Side-chain edits in a minibinder against a putative pterin-4-alpha-carbinolamine dehydratase

The surface covered on the target, a putative bacterial pterin-4-alpha-carbinolamine dehydratase, consisted of an exposed strand edge and a neighbouring helix, hydrophobic at one end and acidic at the other. A 65-residue minibinder lay across both. All structures and changes in binding described here were computed, and none was checked by experiment.

Target sequence: MLLSSTELSEQLSRLNGWDVVEGELQKTYRLETFPEAIQFVHLVADLAESLDHHPNILIEYRNVTLTVSTHDEGGITEKDIMLAKGCEELV

Starting binder: GDDDDEEREFRVPVRIKYGDKEEEYDFVMRKKGNQIISILFYLIGDPDAEPYDLNDPEDIKKIKQ

Modelled complex:
């Protein structure tokens, strides 16, 4: 179920560095080394499998950009927030 | 669980951008139970390409330019 604009704004205020870009939640994580970036991607992939909800993953050397929405709903749902919160626990 | 000797494979498509190029890879993680056995990157659309191995420094150079 899509988040209301008020609920989305509240959830964004509690997430560190996540924004809405073209209707999707997005954050770029900058790791200290490339192996750390790859390890982070591994942890994100494992999280996504456990939630059955998968982000787009872009790797630019040490920078990992995650982008997620709920395409079946056409926007951002609690599933997207759960993924974002889980990712914050990995760093 | 039910078959602890069975290996399972998890694939996540990722995009890797270097310079002005962007390519898609399958990030393939093989597990046995909860133990990670291997992690390889397979270029999507080229089944003959050898995958990148995270433990091979030559492969890491190719990824990060």
């Amino acid at each position: 179920m899509l988040l209301s604009s008020t609920e989305l704004s509240e959830q964004l205020s509690r997430l560190n560095g996540w924004d809405v870009v073209e209707g999707e939640l997005q954050k770029t994580y900058r790791l200290e080394t490339f192996p750390e970036a790859i390890q982070f991607v591994h942890l994100v992939a494992d999280l996504a499998e456990s939630l059955d909800h998968h982000p787009n993953i872009l790797i630019e050397y040490r920078n990992v950009t995650l982008t997620v929405s709920t395409h079946d709903e056409g926007g951002i749902t609690e599933k997207d927030i759960m993924l974002a919160k889980g990712c914050e626990e990995l760093v | 669980g039910d078959d602890d000797d069975e290996e399972r494979e998890f694939r996540v498509p990722v995009r890797i951008k270097y310079g002005d190029k962007e390519e898609e890879y399958d990030f393939v993680m093989r597990k046995k139970g909860n133990q990670i056995i291997s992690i390889l990157f397979y270029l999507i659309g080229d089944p003959d390409a050898e995958p990148y191995d995270l433990n091979d420094p030559e492969d890491i150079k190719k990824i990060k330019q």

The binder's first strand paired with the target's strand edge, while its other strands and its helix faced the target's helix. Each variant was compared with the baseline, the best design up to that point. Edits always refer to binder residues.

Ile39Phe altered a third-strand residue that had no consistent contact with the target. It was predicted to be harmless, and the baseline stayed. The new ring rested against target His42, and binder Lys17 formed a salt bridge with target Glu60, but these extra contacts brought no clear benefit.

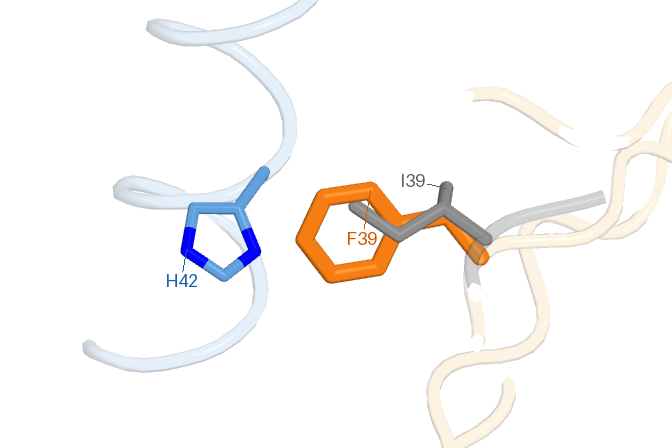
Ile39Phe is shown beside target His42, with the old side chain gray, the new one orange and target residues blue. The close-ups each come from a single predicted structure, whose polar contacts are dashed; the discussion ignores those that don't recur across predictions.

Lys17Trp replaced a first-strand lysine whose backbone hydrogen-bonded to target Ile59 and whose side chain lay against Glu60. The variant scored below the baseline and could not be placed reliably on the target. Exchanging a flexible positive charge for a bulky ring beside an acid was a plausible cause.

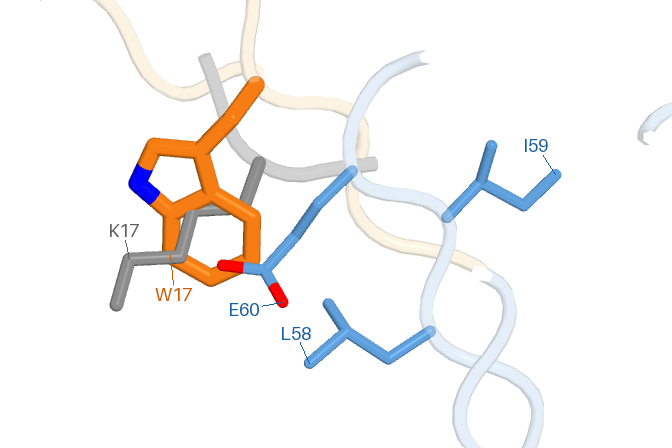
Lys17Trp is shown with target Leu58, Ile59 and Glu60.

In the second strand, Glu22Tyr changed a residue that only grazed target Leu58. The result was a predicted loss. No dependable bound structure emerged, and so faint an original contact did not explain the outcome.

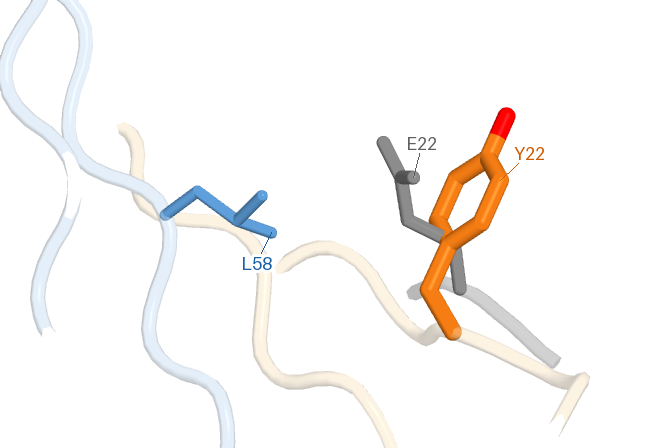
Glu22Tyr is shown near target Leu58.

Glu22Gly removed the same side chain from beside target Leu58. It too was predicted to be harmful, leaving the binder's placement uncertain. Since both a large replacement and a tiny one fared poorly, the glutamate may have supported the binder's own sheet.

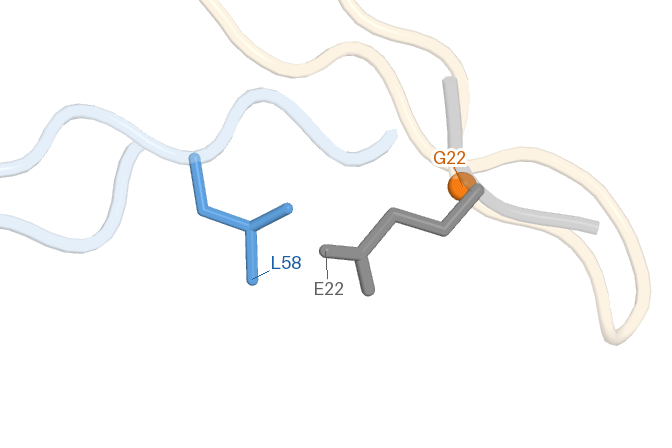
Glu22Gly is shown near target Leu58.

Lys17Tyr + Phe27Leu changed the lysine beside target Glu60 and a second-strand ring that lay on target Ile38, Val41 and His42. The pair was predicted to bind worse and gave no trustworthy complex. The lost charge may have mattered, although the effects of the two edits could not be separated.

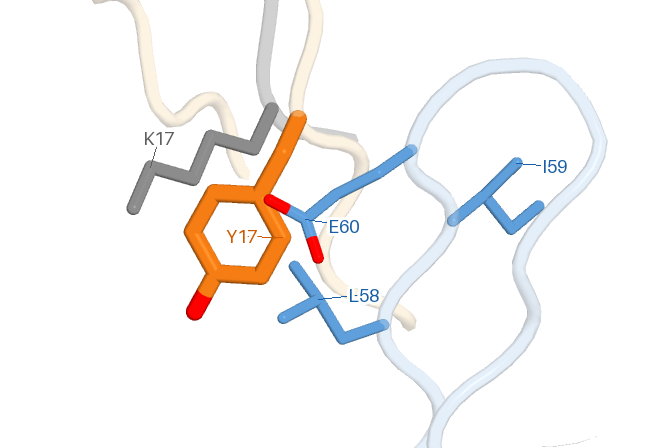
Lys17Tyr is shown with target Leu58, Ile59 and Glu60, with the variant overlaid on the earlier design's pose.

Arg15Trp + Lys17Met altered the paired strand, where Lys17 met target Glu60 and Arg15 leaned on target Leu58 while making backbone hydrogen bonds to Ile57 and Ile59. This variant scored below the baseline, with no settled binding position. Methionine resembles lysine in length and flexibility, which hinted that shape alone was insufficient at position 17.

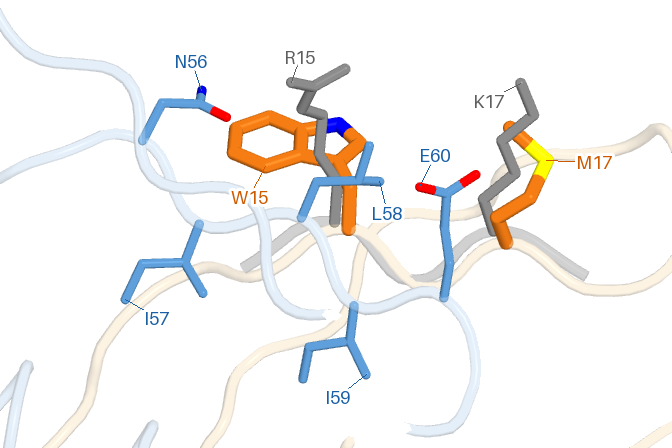
Arg15Trp + Lys17Met is shown along target Asn56, Ile57, Leu58, Ile59 and Glu60.

Arg11His + Lys17His replaced a first-strand arginine that brushed target Glu49, along with the lysine next to target Glu60. A predicted loss followed, and the new contacts could not be read reliably. Histidine is shorter and mostly neutral, so it probably made a poorer partner for these acids.

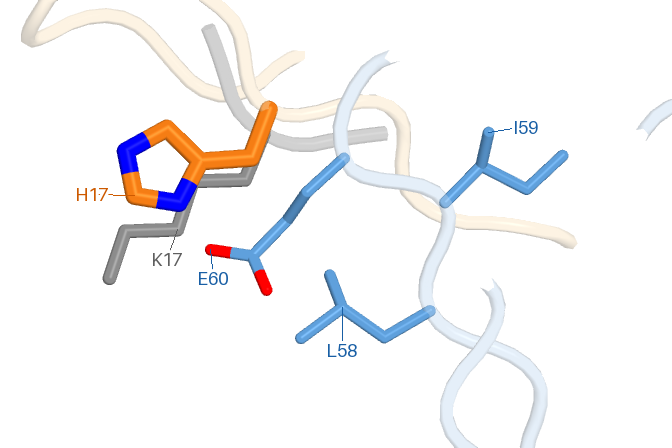
Lys17His is shown with target Leu58, Ile59 and Glu60.

Arg15Trp on its own changed the side chain lying on target Leu58. It scored level with the baseline and was not kept. Tryptophan preserved that packing and the backbone bonds to target Ile57 and Ile59, which need no particular side chain. This pointed to Lys17Met as the likelier problem in the earlier pair.

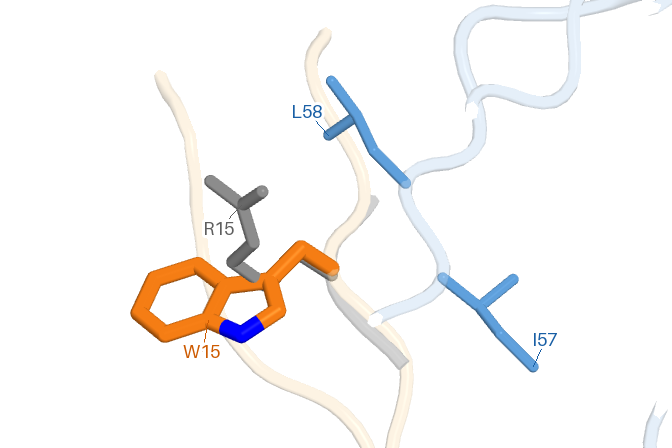
Arg15Trp is shown with target Ile57 and Leu58.

Phe41Trp enlarged a third-strand ring that touched target Ile38 and Ile59. It brought a predicted gain and became the baseline. Tryptophan kept both partners and probably filled the space between the target's helix and strand more fully. Elsewhere, binder Phe27, Leu54 and Lys64 gained contact with target Ala45, His42 and Phe34, respectively.

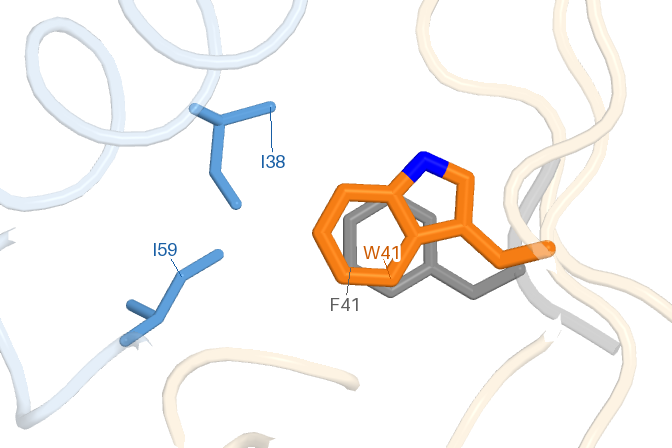
Phe41Trp is shown with target Ile38 and Ile59.

In the binder's helix, Ile63Phe changed a residue resting on target Phe34. The variant was predicted to bind better, and the edit was carried forward. The new ring met the same phenylalanine, likely offering it a broader hydrophobic face. Binder Lys17 also gained packing on target Leu58 and a salt bridge to Glu60, while binder Leu54 and Lys64 lost their recently added contacts.

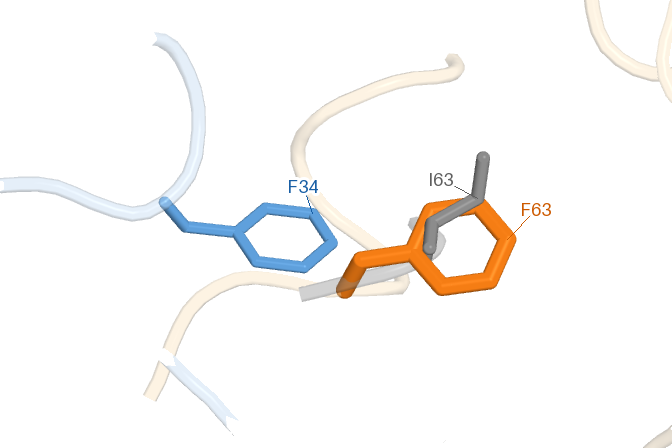
Ile63Phe is shown beside target Phe34.

Phe10Asn + Trp41Phe replaced a first-strand ring lying against target Glu49 and restored the smaller ring near target Ile38 and Ile59. Predicted binding was about unchanged, so the baseline stood. Asn10 hydrogen-bonded to target Asp46, while Phe41 reached Ile38 but no longer Ile59. The polar contact may have offset the reduced packing.

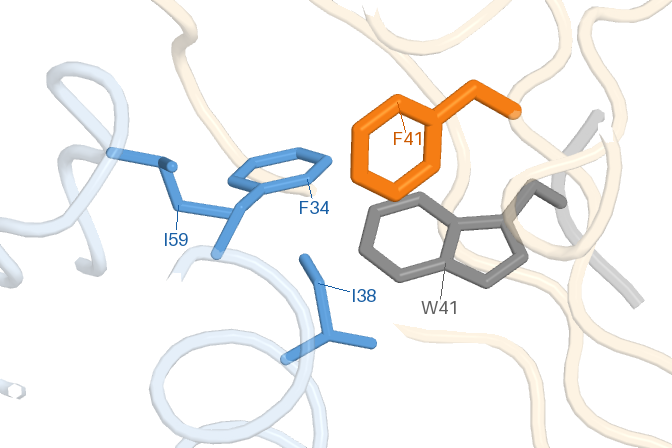
Trp41Phe is shown with target Phe34, Ile38 and Ile59.

Lys17Glu reversed the charge of the residue that now packed against target Leu58 and formed a salt bridge with Glu60. The edit was predicted to be harmful. Backbone bonds to target Ile59 and Tyr61 survived, but the new carboxylate sat close to that of Glu60. With the strands still paired, repulsion in place of attraction was the likely cause, consistent with the losses in every variant lacking this lysine.

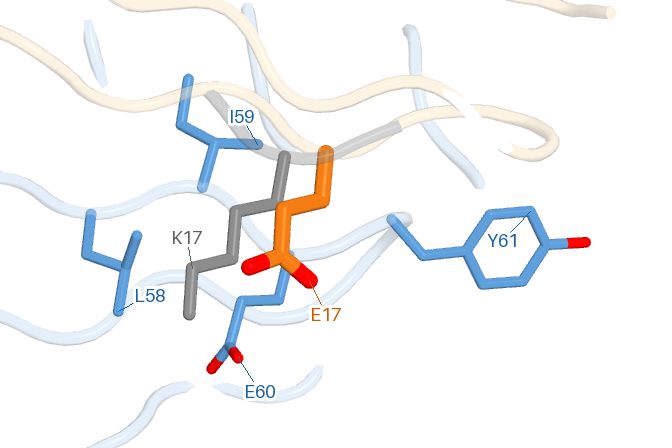
Lys17Glu is shown with target Leu58, Ile59, Glu60 and Tyr61.

Lys64Arg exchanged one positive residue for another at a helix position that by now only skimmed target Pro35. It was predicted to be harmless and was not retained. Arginine remained just as peripheral, and a new salt bridge from binder Arg8 to target Glu49 made no evident difference.

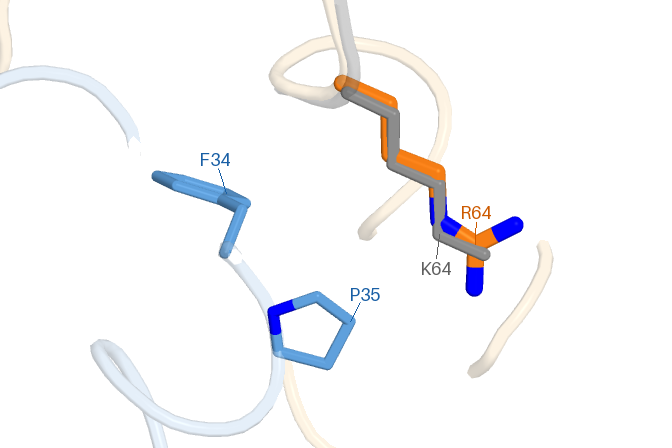
Lys64Arg is shown near target Phe34 and Pro35.

Phe27Leu + Met29Asn changed two second-strand residues: the ring covered target Val41, His42 and Ala45, and the methionine also touched His42. The pair scored above the baseline and replaced it. Leu27 still met His42 and Ala45, while Asn29 lay at the fringe of target Asp46 and Glu49. Binder Trp41 now packed against His42 and hydrogen-bonded to it, and binder Arg8 paired with Glu49. The smaller side chains may have let the tryptophan settle closer, though neither edit could be credited alone.

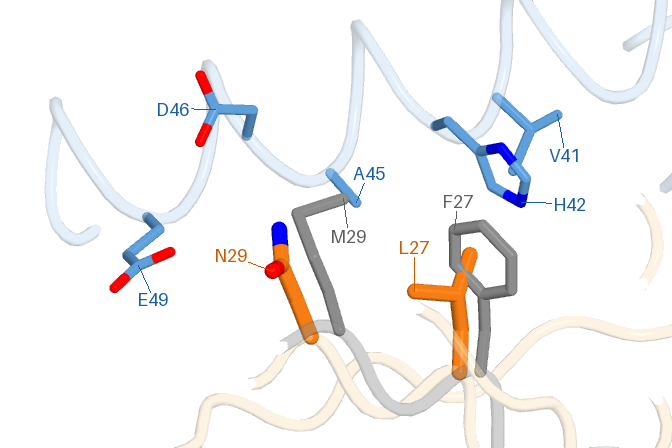
Phe27Leu + Met29Asn is shown with target Val41, His42, Ala45, Asp46 and Glu49.

Leu54Thr put a small polar residue at a loop position touching target Ile38. The variant scored about the same, and leucine stayed. Threonine kept that contact and hydrogen-bonded to target His42, but binder Trp41 lost its own bond to the histidine. Among other shifts, one hydrogen bond seemed to have been traded for another.

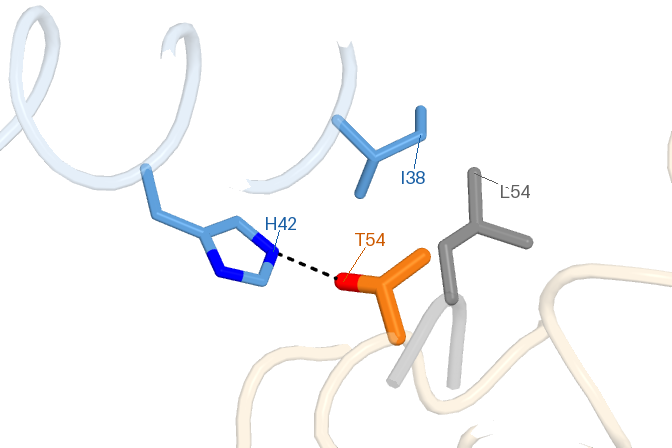
Leu54Thr is shown with target Ile38 and His42.

Phe10Lys replaced a ring that now rested on both Glu49 and His54 of the target. It was predicted to bind worse. Lysine lay against Glu49 without forming a salt bridge and missed His54, and the bridge from binder Arg8 to Glu49 disappeared. A positive charge near an acid apparently did not repay those lost contacts.

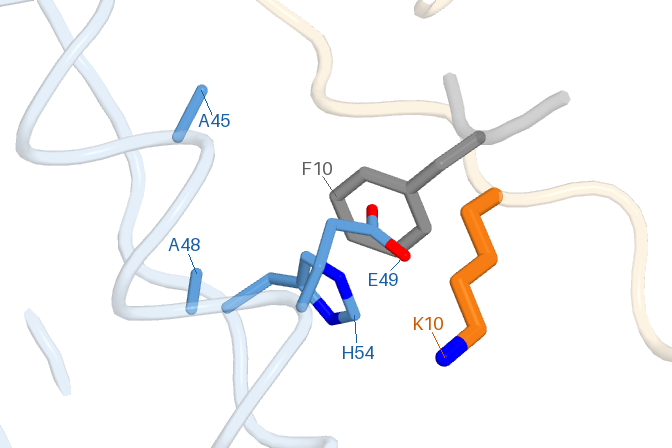
Phe10Lys is shown with target Ala45, Ala48, Glu49 and His54.

Phe10Asn + Val12Leu changed the same ring together with its strand neighbour, a valine touching target Ala45. The outcome was a predicted gain, and both edits were kept. Asn10 hydrogen-bonded to target Glu49, and Leu12 reached beyond Ala45 to His54 and Ile57, although binder Leu27 left Ala45 and binder Gln65 left target Tyr61. The pair plausibly divided the work, with leucine taking over the packing and asparagine serving the acid.

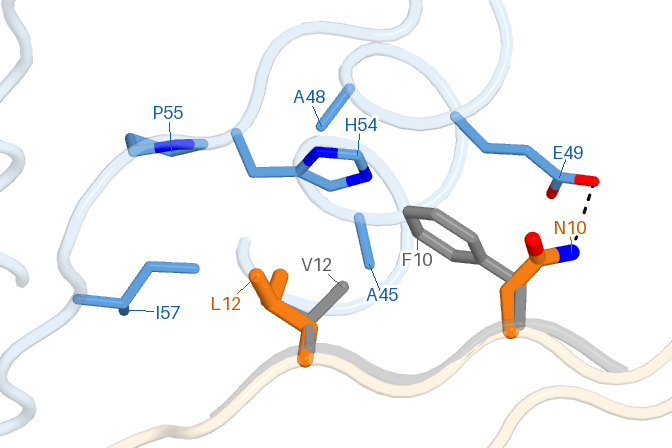
Phe10Asn + Val12Leu is shown with target Ala45, Glu49, His54 and Ile57.

Phe63Asp put a short acid in place of the helix ring lying on target Phe34. The variant scored far below the baseline. Aspartate made no lasting target contact, and binder Lys17 lost its packing on target Leu58. The predicted order at this position, phenylalanine above isoleucine and far above aspartate, suggested that target Phe34 needed generous hydrophobic cover.

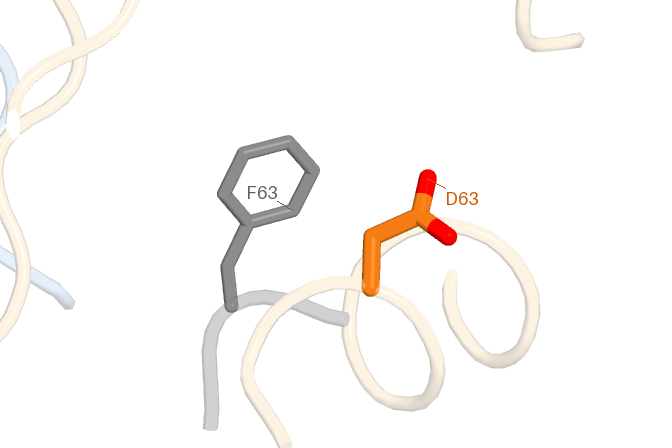
Phe63Asp is shown with the old binder overlaid on the new pose and no target residue close enough to draw.

The best design overall carried Phe10Asn + Val12Leu + Phe27Leu + Met29Asn + Phe41Trp + Ile63Phe. It was predicted to bind far better than the start, and its interface was modelled with confidence.

Final binder: GDDDDEERENRLPVRIKYGDKEEEYDLVNRKKGNQIISILWYLIGDPDAEPYDLNDPEDIKKFKQ

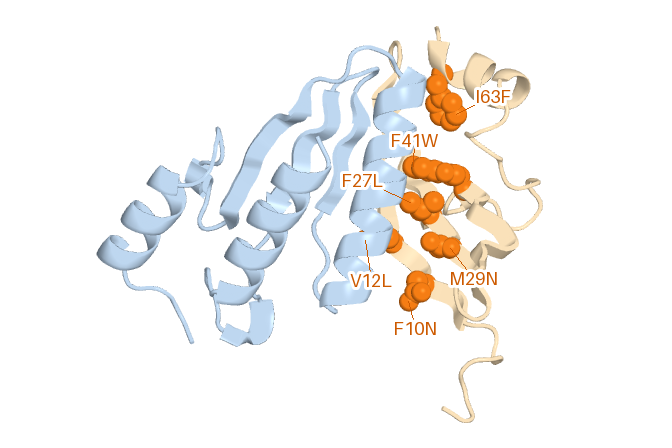
The whole final complex is shown with the target pale blue, the binder pale orange and the side chains that differ from the start as orange spheres.

Along the target's strand edge, the predictions favored backbone pairing with Ile57 and Ile59, supported by the binder's hydrophobic Val14 and Ile16. Binder position 15 tolerated tryptophan, whereas position 17 did best as a lysine facing target Glu60. Over the hydrophobic part of the target's helix, they favored large aromatic residues: tryptophan at binder position 41, against target Ile38, Val41, His42 and Ile59, and phenylalanine at 63, joining binder Ile60 on target Phe34.

Toward the acidic end, the predictions favored leucine for packing combined with a small polar neighbour, as in binder Leu12 with Asn10 and Leu27 with Asn29, each supported only as a pair. Binder Lys31, which was never edited, supplied salt bridges to target Asp46 and Glu49. The changes to avoid were an acid at binder position 63 above all, followed by removal of the positive charge at 17, tyrosine or glycine at 22, and lysine at 10.